Q: How can a small protein hold on to a site where greasy leucines and phenylalanines lie among charged side chains, spread over loops and helices? The target is an N-acetylmuramoyl-L-alanine amidase from Verrucomicrobiota, possibly one domain of it, and the design is a 63-residue minibinder.

Target sequence: MIKFKIYKNCRLFSLLLSLIILNGPQGEANAVPFTKVVLDAGHGGHDLGGTFGLTFEKHLALDVVRRVDVYLRSQGISTKLTRSNDSFISLPRRARIANAESGAIFVSIHFNHARSRKAAGIETFYHSRNKQSLKLAHMIQSAALYKTRAGNRGVKKGNFLVLSKNNRPAVLLECAFLSNSSDRYRALDPEYRQRIAEAVAMGIIKFRQSK

Starting binder: MSKETIEIDYPKSRDGKPIILKIIAEIEGNEAKVTFIYEKGKKENIIPLEDFRKAYDLMKAEA

The two are predicted to dock like this:
């Protein structure tokens, strides 16, 4: 016997039709085609990533990826996660997952760490293996600065295995430095993680629309 | 003002770092005393309750 209970405290979000749905008019001519976004939450399982007290990078990374996934799917954009829970995925496998998806782009989410506790801000890494990765990195970096007003560490080349073995347009975003106290408070703030996730989604949408 | 104890079990690590077996948080007032239990020893920290709650909520969301 199946029993349904309706709880009265659901707030209905009634918005004016000021938000344009992704299935609106045809996109701009010469948009960069992709059919799917592979989202990669760094670390996982036994690999904690960067740590500070109870703050583990693996949890922060997955939370951001889940927020990006929800946002992109609400916009009609197909996604695939390299992990959707607290599991370990090897670096070569993360790249292989993206390479197996025809027409995919790849976005990896990390939180930074440095010996200097002064290092702070947002940076986006790319690799020259795919010529579209630099543009994707700029779109995400610019959107992240706009949404968060965090420090700009720029777009940089990086030899991370998930990028150098990846044939897709591929980037790795460092959202904040866990080694810096101010950035760590940002990383622990769910509003900051939401702004990062919206920025990633915005950068991806702009990338699709660009030439 | 009651004490609250939370235990979190972790799997063994294979990366050569100390394996966290258990995390114990003892909440009192606006602070959490957090004990990390390893195979060979333990480490204690006192952190603000707000910081503990934020970290714990992330862990629960992944459970």

A: It has to cover the nonpolar surface without stranding polar groups that water would otherwise satisfy. Every structure and effect discussed here comes from computation, not measurement. Each step makes one change to the parent sequence, meaning the best design so far.

Q: Describe the change in predicted affinity resulting from E62→Y, in the binder's helix.

A: Predicted affinity rises sharply, and this becomes the parent sequence. The starting binder has no reliable placement on the target, so there are no old contacts to compare. Y62 lies against the target's H59, L62, D63 and R66 and hydrogen-bonds to D63. A broad ring with a polar tip plausibly suits this partly greasy, partly charged patch.

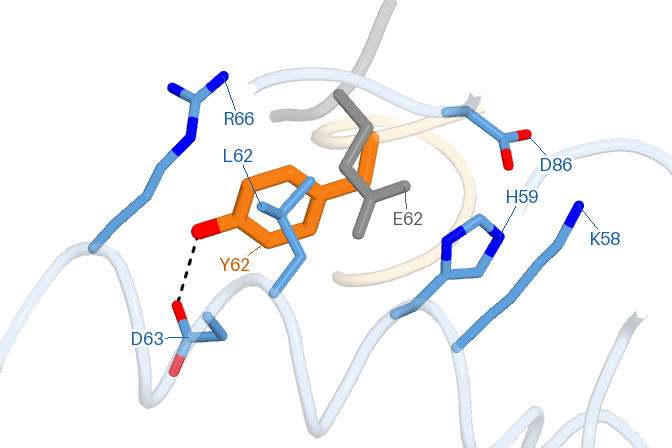
E62→Y near the target's H59, L62, D63 and R66, with the old side chain gray, the new one orange and target residues blue. These views use one predicted model apiece and draw its polar contacts as dashes; a bond that most other predictions lack is treated as absent in the text.

Q: Is the Y56→L variant, in the same helix, predicted to strengthen or weaken binding?

A: Predicted to weaken it, so Y56 stays. The tyrosine rests on the target's L54, which leucine only grazes. The binder also shifts, gaining some contacts but losing others, including its N45 hydrogen bond to the backbone of target G53. Leucine may simply lack the reach.

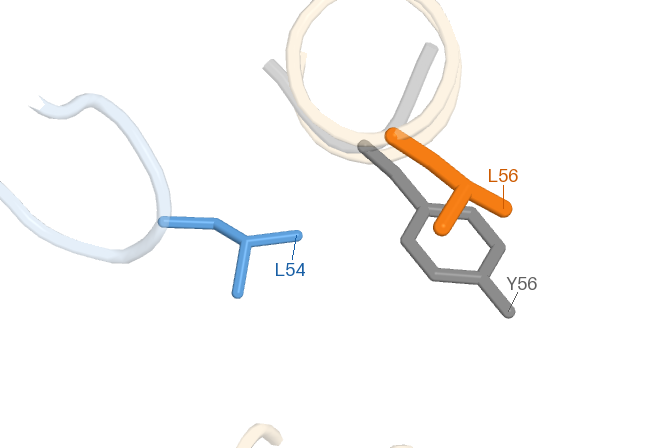
Y56→L beside the target's L54.

Q: Is Y62→H harmful or helpful?

A: Harmful, going by the prediction, and Y62 is retained. Histidine still hydrogen-bonds to the target's D63 and adds a bond to R66, but it loses the packing on H59, and the binder moves. The extra polar contact apparently cannot replace the larger ring's coverage.

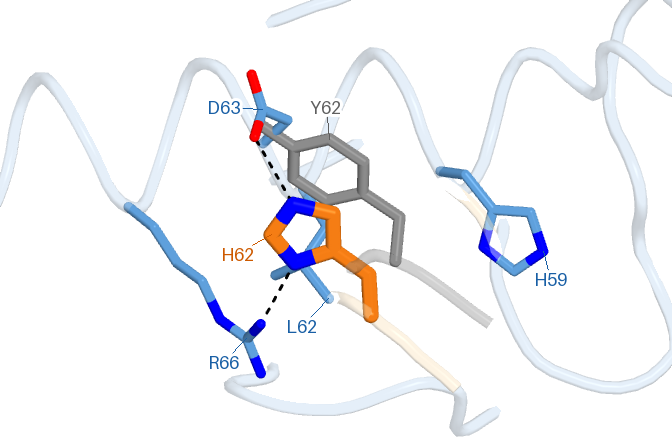
Y62→H near the target's H59, L62, D63 and R66, with the old binder laid onto the new pose.

Q: Would D51→E, earlier in the helix, strengthen how the binder grips the target?

A: Yes, it strengthens predicted binding and joins the parent sequence. Aspartate touches only the target's L188. Glutamate, one carbon longer, also packs against R184 and Y185 and forms a salt bridge with R184. Bringing the same charge within reach of a partner seems to outweigh a few contacts lost elsewhere.

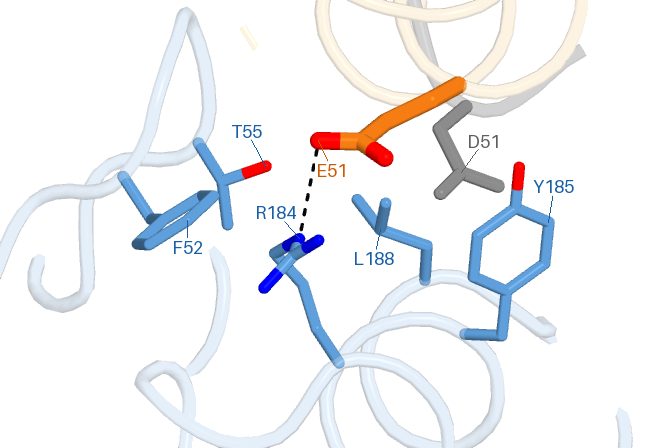
D51→E near the target's R184, Y185 and L188.

Q: What happens to predicted affinity with F36→I, in the binder's fourth strand?

A: It rises, and I36 is carried forward. Phenylalanine touches the target's G53, L54 and F56, while isoleucine keeps only F56, so the local contacts do not explain the gain. Elsewhere, binder I8 settles on target L54, Y10 hydrogen-bonds to H59, and S13 meets G45. Perhaps the smaller side chain lets its neighbors sit closer.

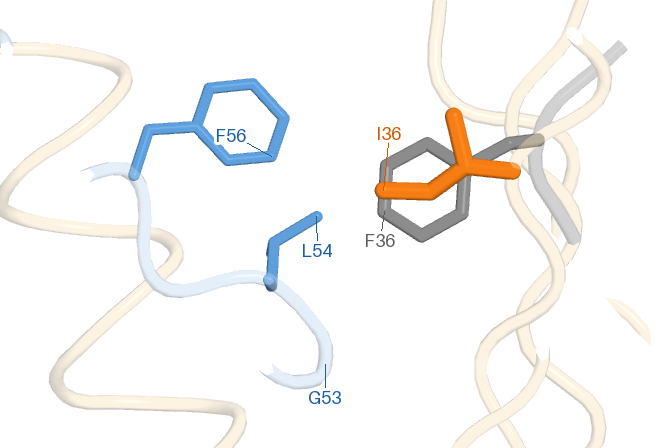
F36→I beside the target's G53, L54 and F56.

Q: Is Y10→M, in a binder loop, expected to strengthen or weaken binding?

A: Expected to weaken it, and the parent sequence keeps Y10. Tyrosine packs on the target's F56 and hydrogen-bonds to K58 and H59. Methionine makes neither bond and scarcely brushes F56, which suggests that both ring and hydroxyl are useful here.

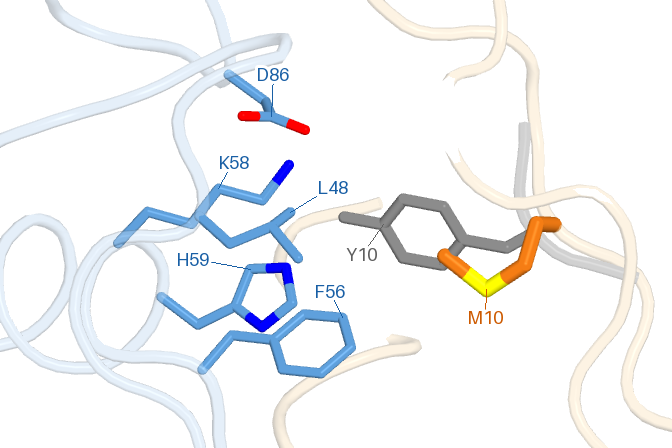
Y10→M near the target's F56, K58 and H59.

Q: Does V34→Y, in the fourth strand, help or harm?

A: It is predicted to harm, and is dropped. Valine sits on the target's G53, and tyrosine reaches L54 as well. Some other contacts appear, but binder I8 leaves L54, and S13 and K17 leave target G45 and H46. Bulk here may disturb the fit farther away.

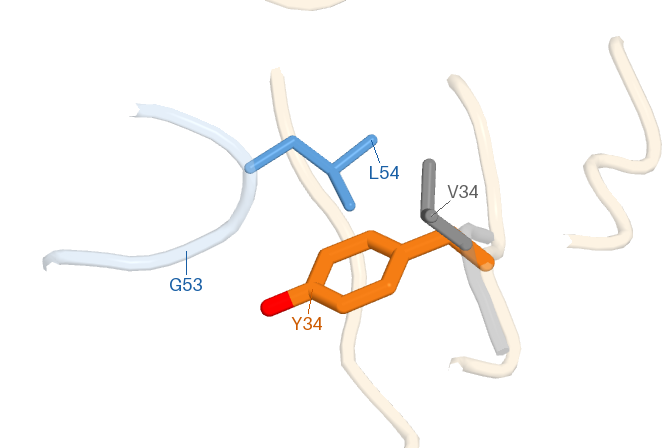
V34→Y beside the target's G53 and L54, with the old binder laid onto the new pose.

Q: Would V34→L strengthen the grip?

A: No, the modelled grip weakens, so V34 remains. Leucine also adds the target's L54 to valine's G53 contact. Again binder I8 and K17 lose their partners, and Y38 leaves target L48. With both larger residues faring worse, the position seems to favor compact valine, whose branched shape also suits a strand.

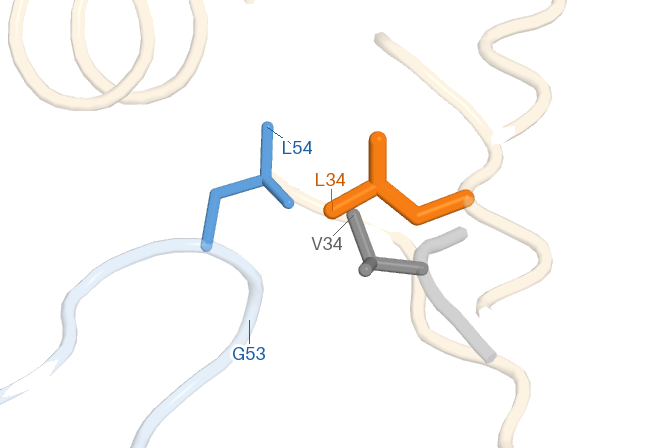
V34→L beside the target's G53 and L54.

Q: Describe the effect of Y62→D on predicted affinity.

A: It falls, and the parent sequence is unchanged. Aspartate packs on and hydrogen-bonds to the target's H59, and forms a salt bridge with R66. However, it gives up tyrosine's contacts with L62 and D63 and puts a negative charge near the target's D86. Lost coverage and repulsion probably cost more than the bridge returns.

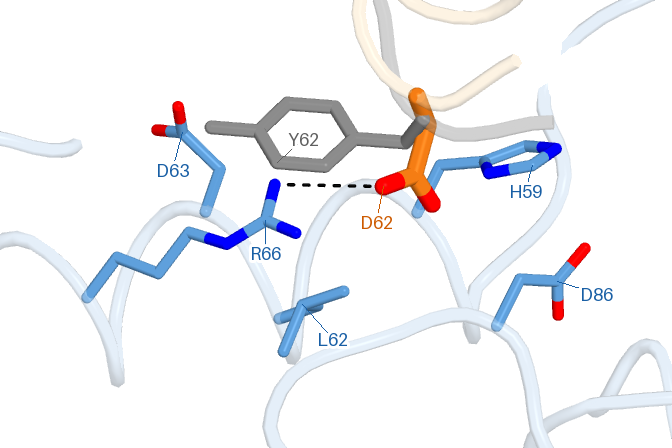
Y62→D among the target's H59, L62, D63, R66 and D86.

Q: Is the E50→D variant, in the helix, predicted to bind more strongly or more weakly?

A: Neither; predicted binding stays about the same, and E50 is kept. Both acids hydrogen-bond to the target's Y185, and aspartate's added packing on that ring makes no evident difference.

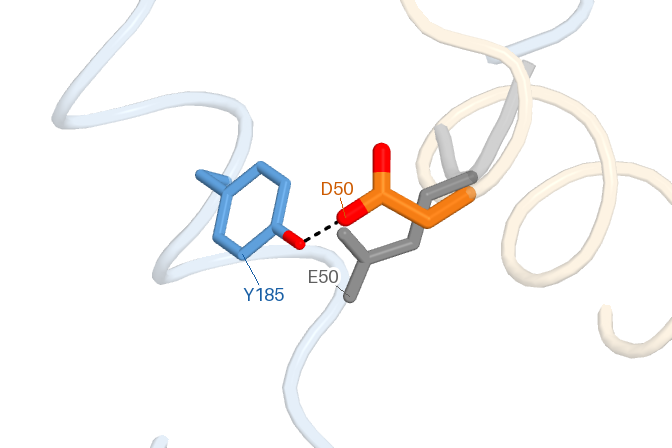
E50→D beside the target's Y185.

Q: Is D15→L, in a binder loop, helpful or harmful?

A: Harmful, as modelled, so D15 stays. Aspartate lies against the target's H46 and hydrogen-bonds to it, whereas leucine finds no lasting contact. Binder Y10, S13 and K17 each lose an interaction too. A polar side chain may help position this loop, and a greasy one apparently has nothing to settle on.

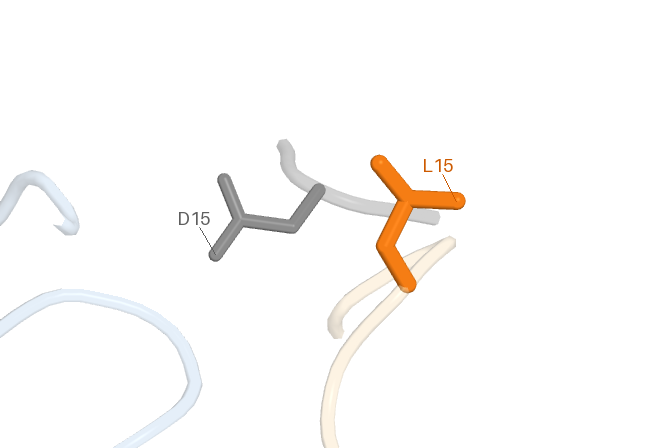
D15→L, with the old binder laid onto the new pose and no target residue close enough to draw.

Q: Would M59→F, in the helix, tighten the binder's hold?

A: Yes, the predicted hold tightens, and F59 enters the parent sequence. Methionine packs on the target's L54 and F56; phenylalanine keeps both and adds H59. A rigid ring plausibly fills this space better. Contacts also rearrange elsewhere: binder K12 meets target G45 and H46, while D15 loses its hydrogen bond to H46.

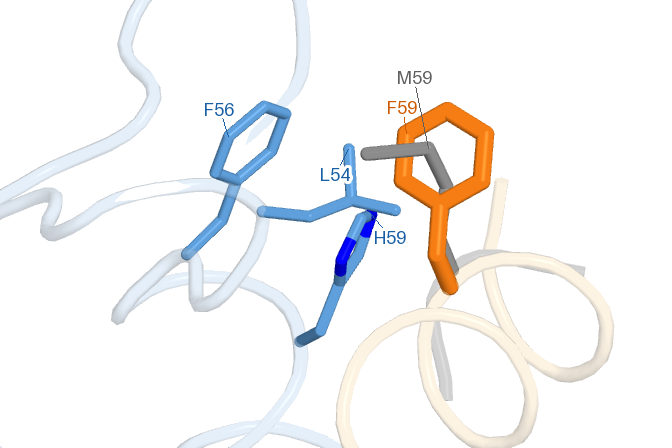
M59→F against the target's L54, F56 and H59.

Q: How does predicted affinity respond to Y62→E in this parent sequence?

A: It falls steeply, so Y62 stands. Restoring the starting glutamate gives a salt bridge with the target's R66 and keeps some contact with H59. But the packing on L62 goes, and a like charge now sits beside D63, tyrosine's hydrogen-bond partner. Both acids tried here reach R66, and both end up near a target aspartate.

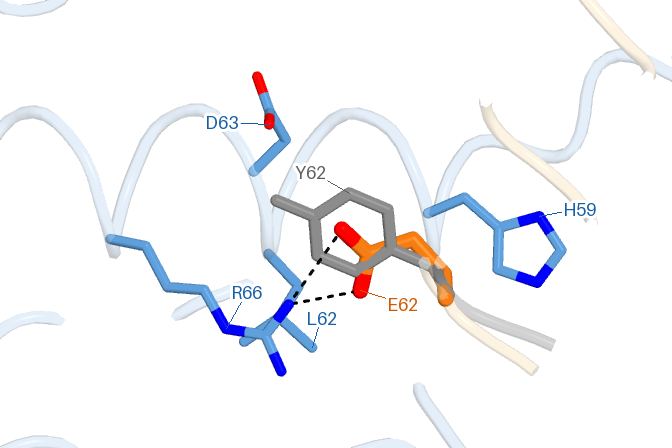
Y62→E among the target's H59, L62, D63 and R66.

Q: Is F59→Y predicted to strengthen or weaken binding?

A: Predicted to weaken it, and F59 is retained. Both rings touch the target's L54, F56 and H59, so those contacts do not account for the difference. The added hydroxyl finds no hydrogen bond on the target and may be costly to bury. Binder K12 also comes away from target G45 and H46.

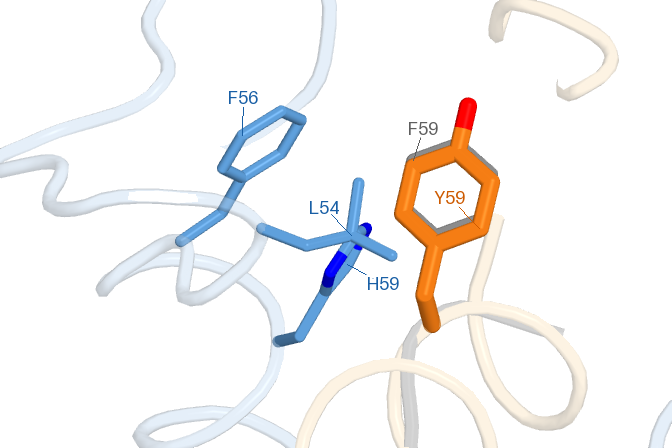
F59→Y against the target's L54, F56 and H59.

Q: Is K12→L, in the binder's second strand, harmful or helpful?

A: The prediction says harmful, and K12 stays. Lysine packs on the target's G45 and H46 and forms a salt bridge with D86, despite lying near the positive K58. Leucine touches H46 and L48 and avoids that repulsion, but loses the bridge, which may matter more. Binder I20, I23 and V34 lose contacts as well.

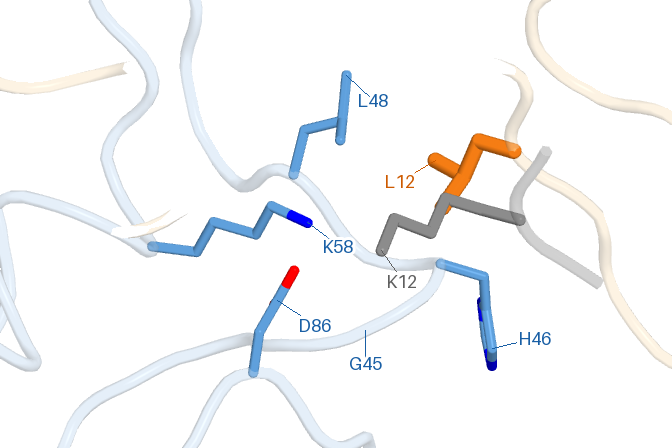
K12→L near the target's G45, H46, L48, K58 and D86.

Q: Would L58→E, in the helix, strengthen the grip?

A: No, it greatly weakens the predicted grip, and L58 is kept. Leucine packs on the target's H59 and L60. Glutamate gives up both for a salt bridge with R193, and binder K12 again leaves G45 and H46. The charge pair seems a poor exchange for nonpolar packing.

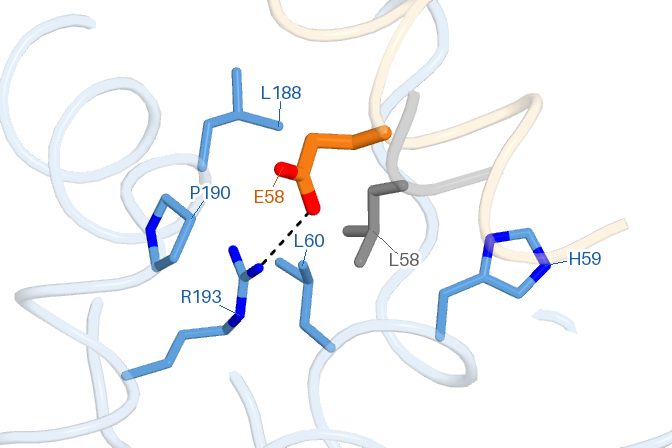
L58→E near the target's H59, L60 and R193.

Q: Which design comes out best overall?

A: The one carrying E62→Y, D51→E, F36→I and M59→F. It is predicted to bind far better than the start, with a confidently modelled interface.

Final binder: MSKETIEIDYPKSRDGKPIILKIIAEIEGNEAKVTIIYEKGKKENIIPLEEFRKAYDLFKAYA

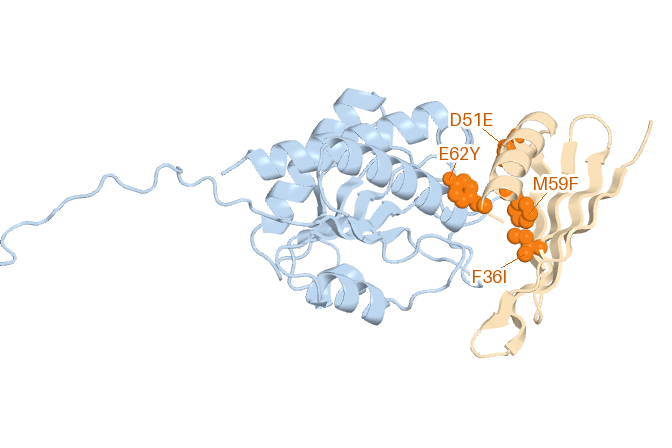
The final complex, with the target pale blue, the binder pale orange and the side chains that differ from the start as orange spheres.

Q: What does this target want from a binder?

A: The predictions favor nonpolar cover for the target's L54, F56, H59 and L60, supplied largely by the binder's helix: tyrosine at 56, leucine at 58 and phenylalanine at 59. They favor tyrosine at binder position 62, spanning the target's H59, L62 and R66 and bonding to D63. On the strand facing the target's G53 to F56 loop, compact valine at 34 and isoleucine at 36 do better than the larger residues tried.

Around that core, the favored polar groups are binder E51 reaching target R184, K12 reaching D86, and Y10 bonding to K58 while resting on F56. Either acid serves at binder position 50, and aspartate does better than leucine at 15.

The predictions disfavor acids at binder positions 58 and 62, a hydroxyl on the ring at 59, and extra bulk at 34. Here a new salt bridge appears to help when it comes with added packing, and to hurt when it replaces packing.